Interviewer: What surface does this antibody Fv cover?

Designer: A patch of beta strands and an adjoining acidic loop on an SHSP domain-containing protein from Streptosporangiales. All the structures and binding effects here come from computation, not measurement.

Interviewer: The target sequence is: MNLVERSQGRFLFPELLELLESPVFGFRPFGQVIRVEDFVADGRYVLRAELPGIDPDKDLEVTVGHGVLHIRAEKAREVKDAKEPRRSEIAYGAFSRSVTLPPTAETEDVTAAYKDGVLEITVGLKEEHAAEGRRVLVRH

The starting antibody, numbered sequentially along each chain, is: VH: QVQLVQSGAEVKKPGASVKVSCKASGYTFTDYSMHWVRQAPGQGLEWMGRIDPEDGDTKYAPRLQDRVTMTRDTSTSTVYMELSSLRSEDTAVYYCARFENQSLDYWGQGTTVTVSS VL: DVVMTQSPLSLPVTLGQPASISCKSSQSYGEDQILVPLNWFQQRPGQSPRRLIYWASKRASGVPDRFSGSGSGTDFTLKISRVEAEDVGVYYCMQIRKGLPTFGQGTRLEIK

Backbone model:
């Protein structure tokens, strides 16, 4: 499968944005997109990913490379009884998401929790040796 | 296939420096940081530091930070670890290991450095 | 800063029997964290270390399924369900916190 390497930079054109939002474009695994939200709290970057109905021990892979966080997951249809649904809006199969981390992220400092269908990934931020407003008094 | 091939054994006197190389192949060299770990005879593993080969950024173990320097050559896909002011307790096998997924997934064969008085 | 304490340090085991190695961290990742950068390595005699487990519980490619990792917070365990002769060696846990890896002291597994 040949992954599309069309996005080399920021999305500068509306047509490119539409392509990247397309299910056909799909990110590298061509899985369904994982919905996310992120924030910074207590000096850490936190990404919350909506992933109901997975087994994080078996069905989840989290990797970080080049400042990008990659989430891959598999949601299997329960095959017990092999029932045919009258209606189904549950998305099964492969899911993926890639998120660019802040430049201050310490990519070798990652943990995650999974609760109530939400994967919460925490990435440490690099300690900056910030000047705390200390000043050298110049006399004369 | 991923391979990390290290330079050969070294014998050094106290006070000298040693520079060990680690040549990577089978993957995109600049995509993964490289870590160095040493093991004194009969002892456990001690982390020394790492280098990001893309920009040369380094982080060293605090205990070694005054004596260790890591560099890389992207044209030869090689990282280097230099340890200065050698002491007898620096006698060890030195390993490079590739960082992947919060882990060290591939290890070099090791380089024995002997510091004899 | 983070100290990893393994027990036992020497583990004689009868072939075909289970083995269990403990690794305790001086700092907790939190009990709710299910992906933590806790690793297990095997070093066979005369060889380089080999990755067995990463993310505390995920088995590395090519590692037999008789190896499993578990744990959270400060307490982590490597289990071998049926020890084979090729399992002789030293086992190390490793944690990463703030980009600073530290190793346990190692557990030497021997066949009785």
């Amino acid at each position: 499968m040949n992954l599309v390497e069309r996005s080399q930079g920021r999305f500068l054109f509306p047509e490119l944005l539409e392509l990247l939002e397309s299910p056909v474009f799909g990110f590298r695994p061509f899985g369904q997109v994982i919905r996310v939200e992120d924030f910074v709290a207590d000096g850490r970057y936190v990404l919350r990913a909506e992933l109901p109905g997975i087994d994080p021990d078996k069905d989840l892979e989290v990797t970080v490379g080049h400042g990008v966080l990659h989430i891959r997951a598999e949601k299997a249809r329960e095959v017990k009884d092999a029932k045919e649904p009258r209606r189904s809006e549950i998305a099964y199969g492969a899911f993926s998401r890639s998120v660019t981390l802040p430049p201050t992220a310490e990519t070798e400092d990652v943990t995650a929790a999974y609760k109530d269908g939400v994967l919460e990934i925490t990435v440490g931020l690099k300690e900056e040796h910030a000047a705390e407003g200390r000043r050298v008094l110049v006399r004369h | 296939q991923v391979q990390l091939v290290q330079s050969g054994a070294e014998v050094k006197k106290p006070g000298a420096s040693v520079k060990v190389s680690c040549k990577a192949s089978g993957y995109t060299f600049t995509d993964y940081s490289m870590h160095w770990v040493r093991q004194a005879p009969g002892q456990g593993l001690e982390w020394m530091g790492r280098i990001d080969p893309e920009d040369g950024d380094t982080k060293y173990a605090p205990r070694l930070q005054d004596r260790v320097t890591m560099t890389r050559d992207t044209s030869t896909s090689t990282v280097y670890m230099e340890l200065s002011s050698l002491r007898s307790e620096d006698t060890a096998v030195y390993y490079c290991a590739r960082f992947e997924n919060q882990s060290l997934d591939y290890w070099g064969q090791g380089t024995t450095v002997t510091v004899s008085s | 800063d983070v100290v990893m304490t393994q027990s036992p340090l020497s583990l004689p085991v009868t072939l075909g029997q289970p083995a269990s190695i403990s690794c305790k961290s001086s700092q907790s990742y939190g009990e709710d964290q299910i992906l933590v950068p806790l690793n297990w390595f095997q070093q066979r005699p005369g060889q380089s270390p080999r990755r067995l487990i990463y993310w505390a519980s995920k088995r590395a490619s090519g590692v037999p399924d008789r190896f499993s990792g578990s744990g959270s917070g400060t307490d982590f365990t490597l289990k071998i369900s049926r020890v084979e002769a090729e399992d002789v060696g030293v086992y190390y846990c490793m944690q990463i916190r703030k980009g600073l890896p530290t190793f346990g002291q190692g557990t030497r597994l021997e066949i009785k």

What does light-chain I34V do?

Designer: It is computed to be favorable, and becomes the incumbent, the design to beat. Like isoleucine, valine at this CDR-L1 position rests against target Pro56, Ala113 and Tyr114 and hydrogen-bonds backbone to backbone with Ala112. Beta-branched residues suit such strand-like pairing, but the unchanged contacts don't explain valine's advantage.

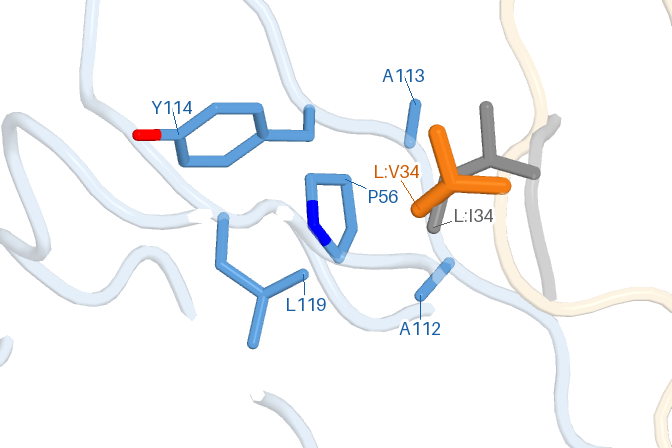
Light-chain I34V, with the old side chain gray, the new one orange, and target Pro56, Ala112, Ala113 and Tyr114 blue. The close-ups each come from a single predicted structure, whose polar contacts are dashed; the text follows the consensus of the predictions, so the two can differ.

Interviewer: What about light-chain V34Y with K98Y?

Designer: That mutant is expected to be a far weaker binder than the incumbent. Both positions keep their backbone hydrogen bonds, to target Ala112 and Asp109 respectively, but light-chain Tyr34 loses contact with target Ala113, and light-chain Gln33 loses its bond to Ala112. The ring may be too bulky, though either change could be responsible.

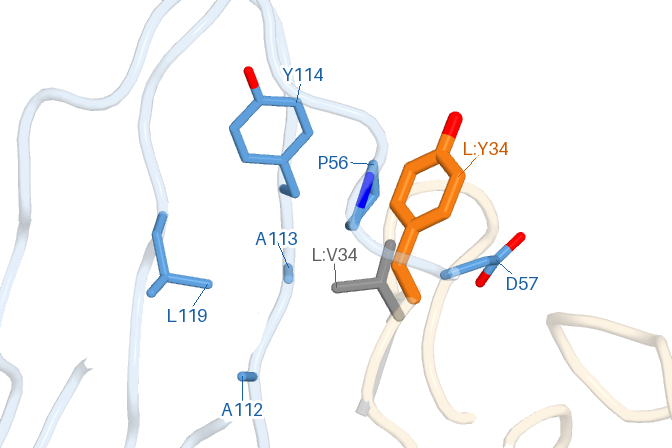
Light-chain V34Y beside target Pro56, Ala112, Ala113 and Tyr114.

Interviewer: And light-chain L35T?

Designer: It is computed to be highly unfavorable. In the incumbent, this CDR-L1 leucine nestles against target Leu60, Val62 and Ala112 while pairing with the Ala112 backbone. The mutant cannot be placed reliably on the target. Threonine is probably too short and polar for that hydrophobic patch.

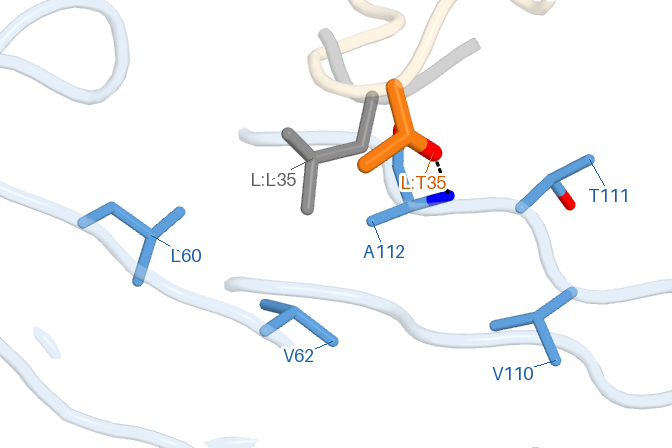
Light-chain L35T with target Leu60, Val62 and Ala112.

Interviewer: Suppose light-chain L35V and Y29L come with heavy-chain K59Y?

Designer: A much weaker binder is expected, again with an uncertain binding geometry. In the incumbent, light-chain Tyr29 lies against target Thr111, and heavy-chain Lys59 grazes target Glu106. Valine is nonpolar but as short as threonine, suggesting that light-chain position 35 needs leucine's reach, although the accompanying changes blur that inference.

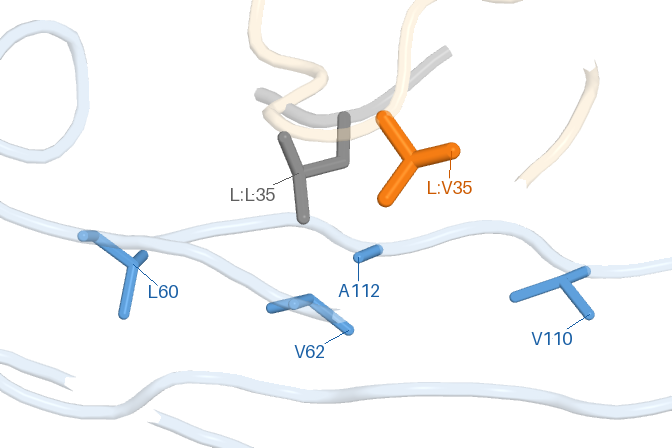
Light-chain L35V with target Leu60, Val62, Val110 and Ala112.

Interviewer: How does heavy-chain S33G fare with light-chain S57R and G99S?

Designer: The combination is computed to be strongly unfavorable. Light-chain Arg57 gains a salt bridge to target Asp57, and light-chain Ser99, like the glycine, only skims the acidic loop. In CDR-H1, however, glycine removes the serine's hydrogen bond to target Glu108. That is a plausible cost, but it isn't isolated.

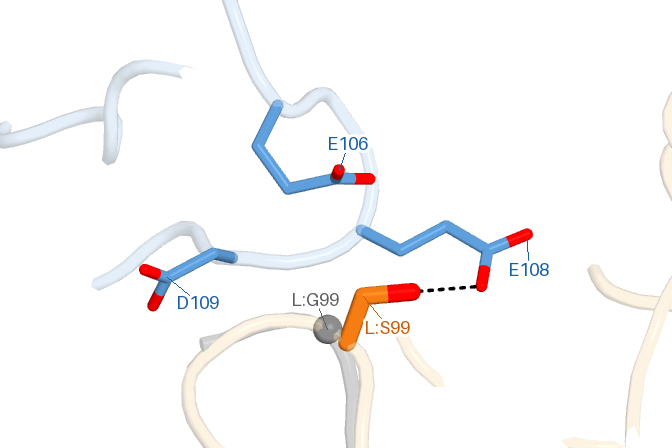
Light-chain G99S near target Glu106, Glu108 and Asp109.

Interviewer: What happens with heavy-chain F99A alone?

Designer: It is expected to be a weaker binder. Alanine at this CDR-H3 position still touches target Glu108, but hydrogen bonds disappear elsewhere, including those from heavy-chain Ser33 to Glu108 and heavy-chain Gln102 to the target's Thr107 backbone. New salt bridges to target Lys126 apparently don't compensate. The phenyl ring may help position its neighbors around the loop.

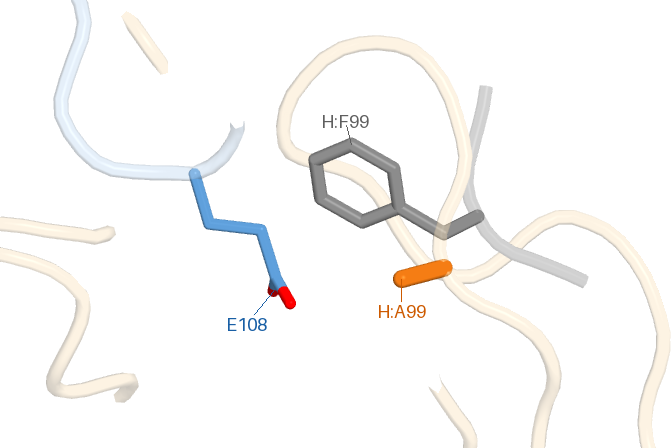
Heavy-chain F99A next to target Glu108.

Interviewer: And heavy-chain S33H together with light-chain Q33V?

Designer: This pair is computed to be favorable, and both changes enter the incumbent. Histidine keeps serine's hydrogen bond to target Glu108 and also presses against that residue. Valine gives up glutamine's hydrogen bonds to target Thr111 and Ala112, leaving only glancing contact. Elsewhere, heavy-chain Arg50 meets Glu108 and light-chain Asp32 meets target Lys115. Closer enclosure of Glu108 may explain the gain, but neither change can take sole credit.

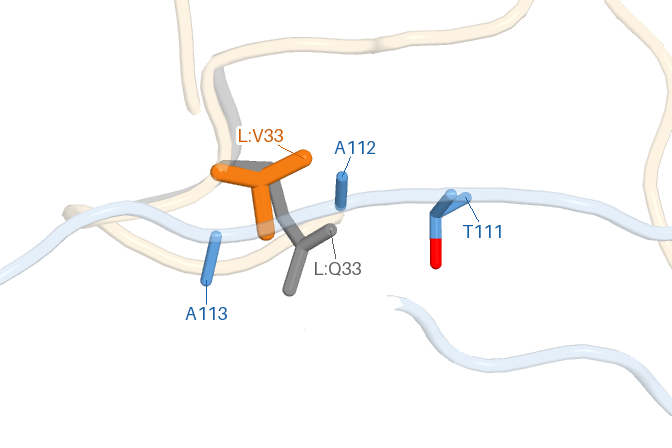
Light-chain Q33V alongside target Thr111, Ala112 and Ala113.

Interviewer: What of heavy-chain H35Y with light-chain D32N and V34P?

Designer: They are expected to make a far weaker binder. Heavy-chain Tyr35 retains histidine's contacts with target Glu108. Light-chain Asn32, being neutral, loses the salt bridge to target Lys115, and its backbone bond to Tyr114 goes too. Light-chain Pro34, which has no amide hydrogen, loses the pairing with target Ala112. Disrupted backbone pairing along CDR-L1 is a likely cause.

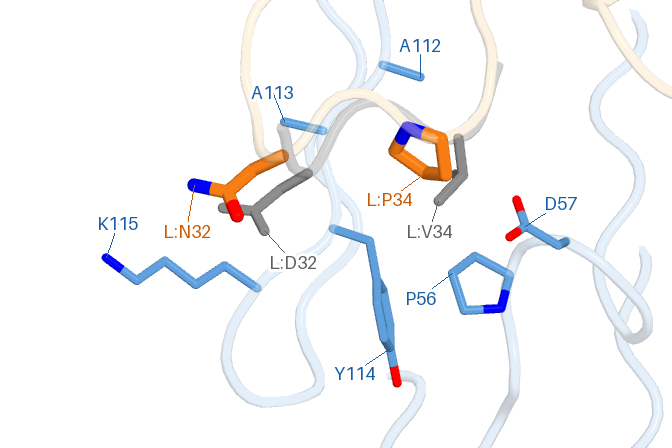
Light-chain V34P and D32N near target Ala112, Tyr114 and Lys115, with the old binder laid onto the new pose.

Interviewer: How about light-chain W55L?

Designer: It is computed to be roughly neutral, so the incumbent keeps tryptophan. That CDR-L2 ring leans on target Val110, whereas leucine makes no consistent contact. Other contacts shift, with both gains and losses. The ring seems dispensable in this setting.

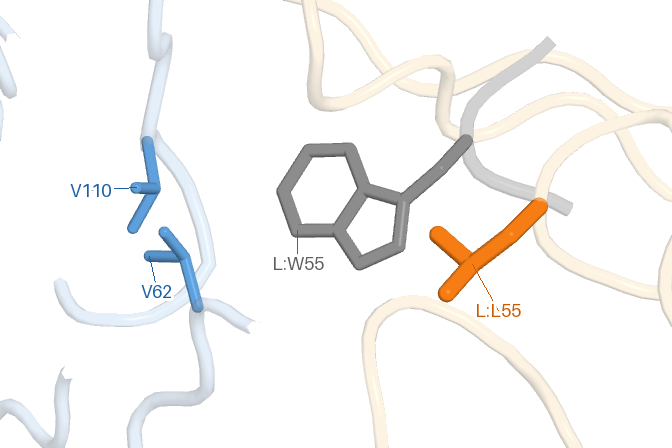
Light-chain W55L with target Val62 and Val110.

Interviewer: What comes of light-chain S57R, G99A and P101M?

Designer: This mutant is expected to be a stronger binder, and all three changes carry forward. In CDR-L2, arginine turns serine's faint contact with target Asp57 into a salt bridge. In CDR-L3, alanine trades glycine's backbone bond to target Glu108 for packing against Glu106 and Glu108, while neither proline nor methionine engages the target steadily. The same salt bridge appeared in an earlier, strongly unfavorable mutant, so it doesn't guarantee a gain.

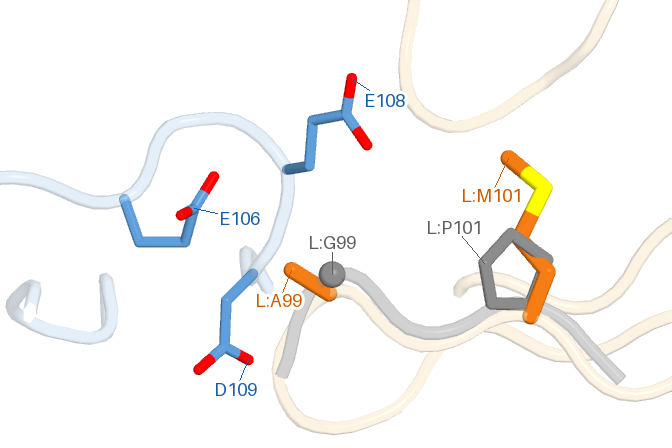
Light-chain G99A and P101M with target Glu106, Glu108 and Asp109.

Interviewer: And heavy-chain S103G with light-chain V33E and A99G?

Designer: Together they are computed to be unfavorable. Heavy-chain position 103 has no lasting target contact either way. Light-chain Glu33 gains a hydrogen bond to the target's Ala112 backbone, while light-chain Gly99 loses alanine's snug contact with target Glu106 and Glu108. That fits a useful role for the methyl group without proving it.

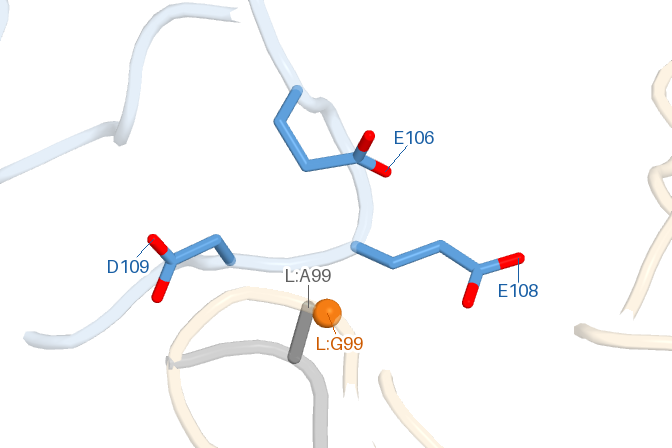
Light-chain A99G beside target Glu106, Glu108 and Asp109.

Interviewer: What does heavy-chain D31E do?

Designer: Predicted binding is about the same, and aspartate stays. Either acid at this CDR-H1 position touches target His66 and hydrogen-bonds to it, so the extra methylene appears to be tolerated without adding anything.

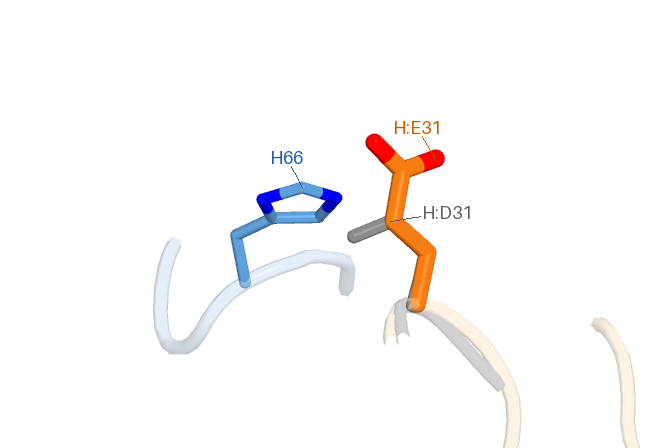
Heavy-chain D31E and target His66, with the old binder superimposed on the new pose.

Interviewer: And heavy-chain Q102Y?

Designer: A weaker binder is expected. Tyrosine keeps this CDR-H3 glutamine's hydrogen bond to the target's Thr107 backbone and its contacts with Glu108 and Val110, and adds packing against Thr107. Light-chain Trp55, though, comes away from Val110. Since that contact seemed dispensable earlier, the contacts don't clearly explain this result.

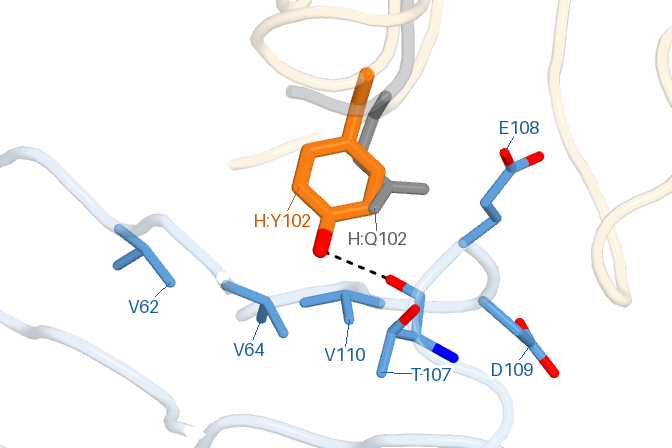
Heavy-chain Q102Y among target Thr107, Glu108 and Val110.

Interviewer: What about heavy-chain R50E with F99L?

Designer: That is computed to be very unfavorable. In CDR-H2, Arg50 forms a salt bridge with target Glu106 and lies against Glu108. Glutamate loses both and puts negative charge near Glu108, although heavy-chain Lys59 picks up the Glu106 bridge. Heavy-chain Leu99 still touches Glu108. Repulsion is a likely explanation, but losing the phenyl ring may contribute.

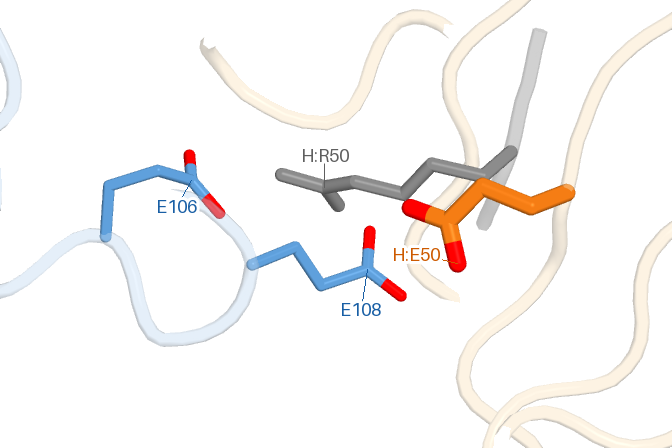
Heavy-chain R50E near target Glu106 and Glu108.

Interviewer: How do heavy-chain D31L and R50L fare with light-chain V33I?

Designer: The mutant is expected to be a weaker binder. The leucines still touch target His66 and Glu108 respectively, but the hydrogen bond to His66 and the salt bridge to Glu106 are gone. Isoleucine sits more fully than valine against target Thr111, Ala112 and Ala113. The added packing apparently fails to replace those polar interactions.

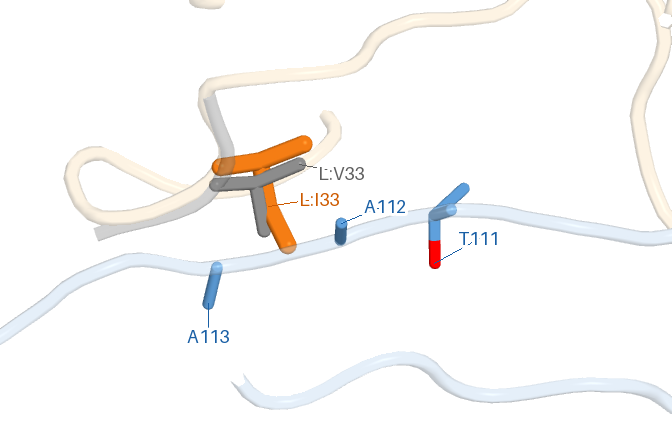
Light-chain V33I alongside target Thr111, Ala112 and Ala113.

Interviewer: Which design is best overall?

Designer: The one carrying heavy-chain S33H and light-chain Q33V, I34V, S57R, G99A and P101M. It is expected to be a far stronger binder than the starting antibody, and its interface is predicted with confidence.

Its sequence is: VH: QVQLVQSGAEVKKPGASVKVSCKASGYTFTDYHMHWVRQAPGQGLEWMGRIDPEDGDTKYAPRLQDRVTMTRDTSTSTVYMELSSLRSEDTAVYYCARFENQSLDYWGQGTTVTVSS VL: DVVMTQSPLSLPVTLGQPASISCKSSQSYGEDVVLVPLNWFQQRPGQSPRRLIYWARKRASGVPDRFSGSGSGTDFTLKISRVEAEDVGVYYCMQIRKALMTFGQGTRLEIK

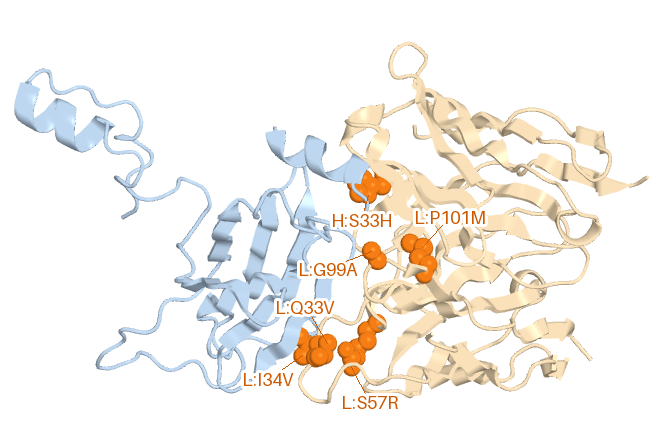
The whole final complex, with the target pale blue, the binder pale orange, and side chains that differ from the start as orange spheres.

Interviewer: So what does this target want from a binder?

Designer: Along the strands, the predictions favor a CDR-L1 that pairs its backbone with target Ala112 and Tyr114. They favor compact valine at light-chain 34, leucine at light-chain 35 to reach target Leu60 and Val62, and an acid at light-chain 32 facing target Lys115.

At the acidic loop, they favor surrounding target Glu108 with hydrogen-bonding histidines at heavy-chain 33 and 35, phenylalanine at heavy-chain 99, glutamine at heavy-chain 102 and small alanine at light-chain 99. Arginines at heavy-chain 50 and light-chain 57 complement target Glu106 and Asp57. Several of these preferences rest on combined changes and are less certain. Heavy-chain 31 accepts either acid, and light-chain 55 tolerates leucine.

The predictions argue against shortening light-chain Leu35, trimming heavy-chain Phe99 to alanine or enlarging heavy-chain Gln102 to tyrosine. From the combined changes, they also caution against proline or tyrosine at light-chain 34, and against removing or reversing the positive charge at heavy-chain 50.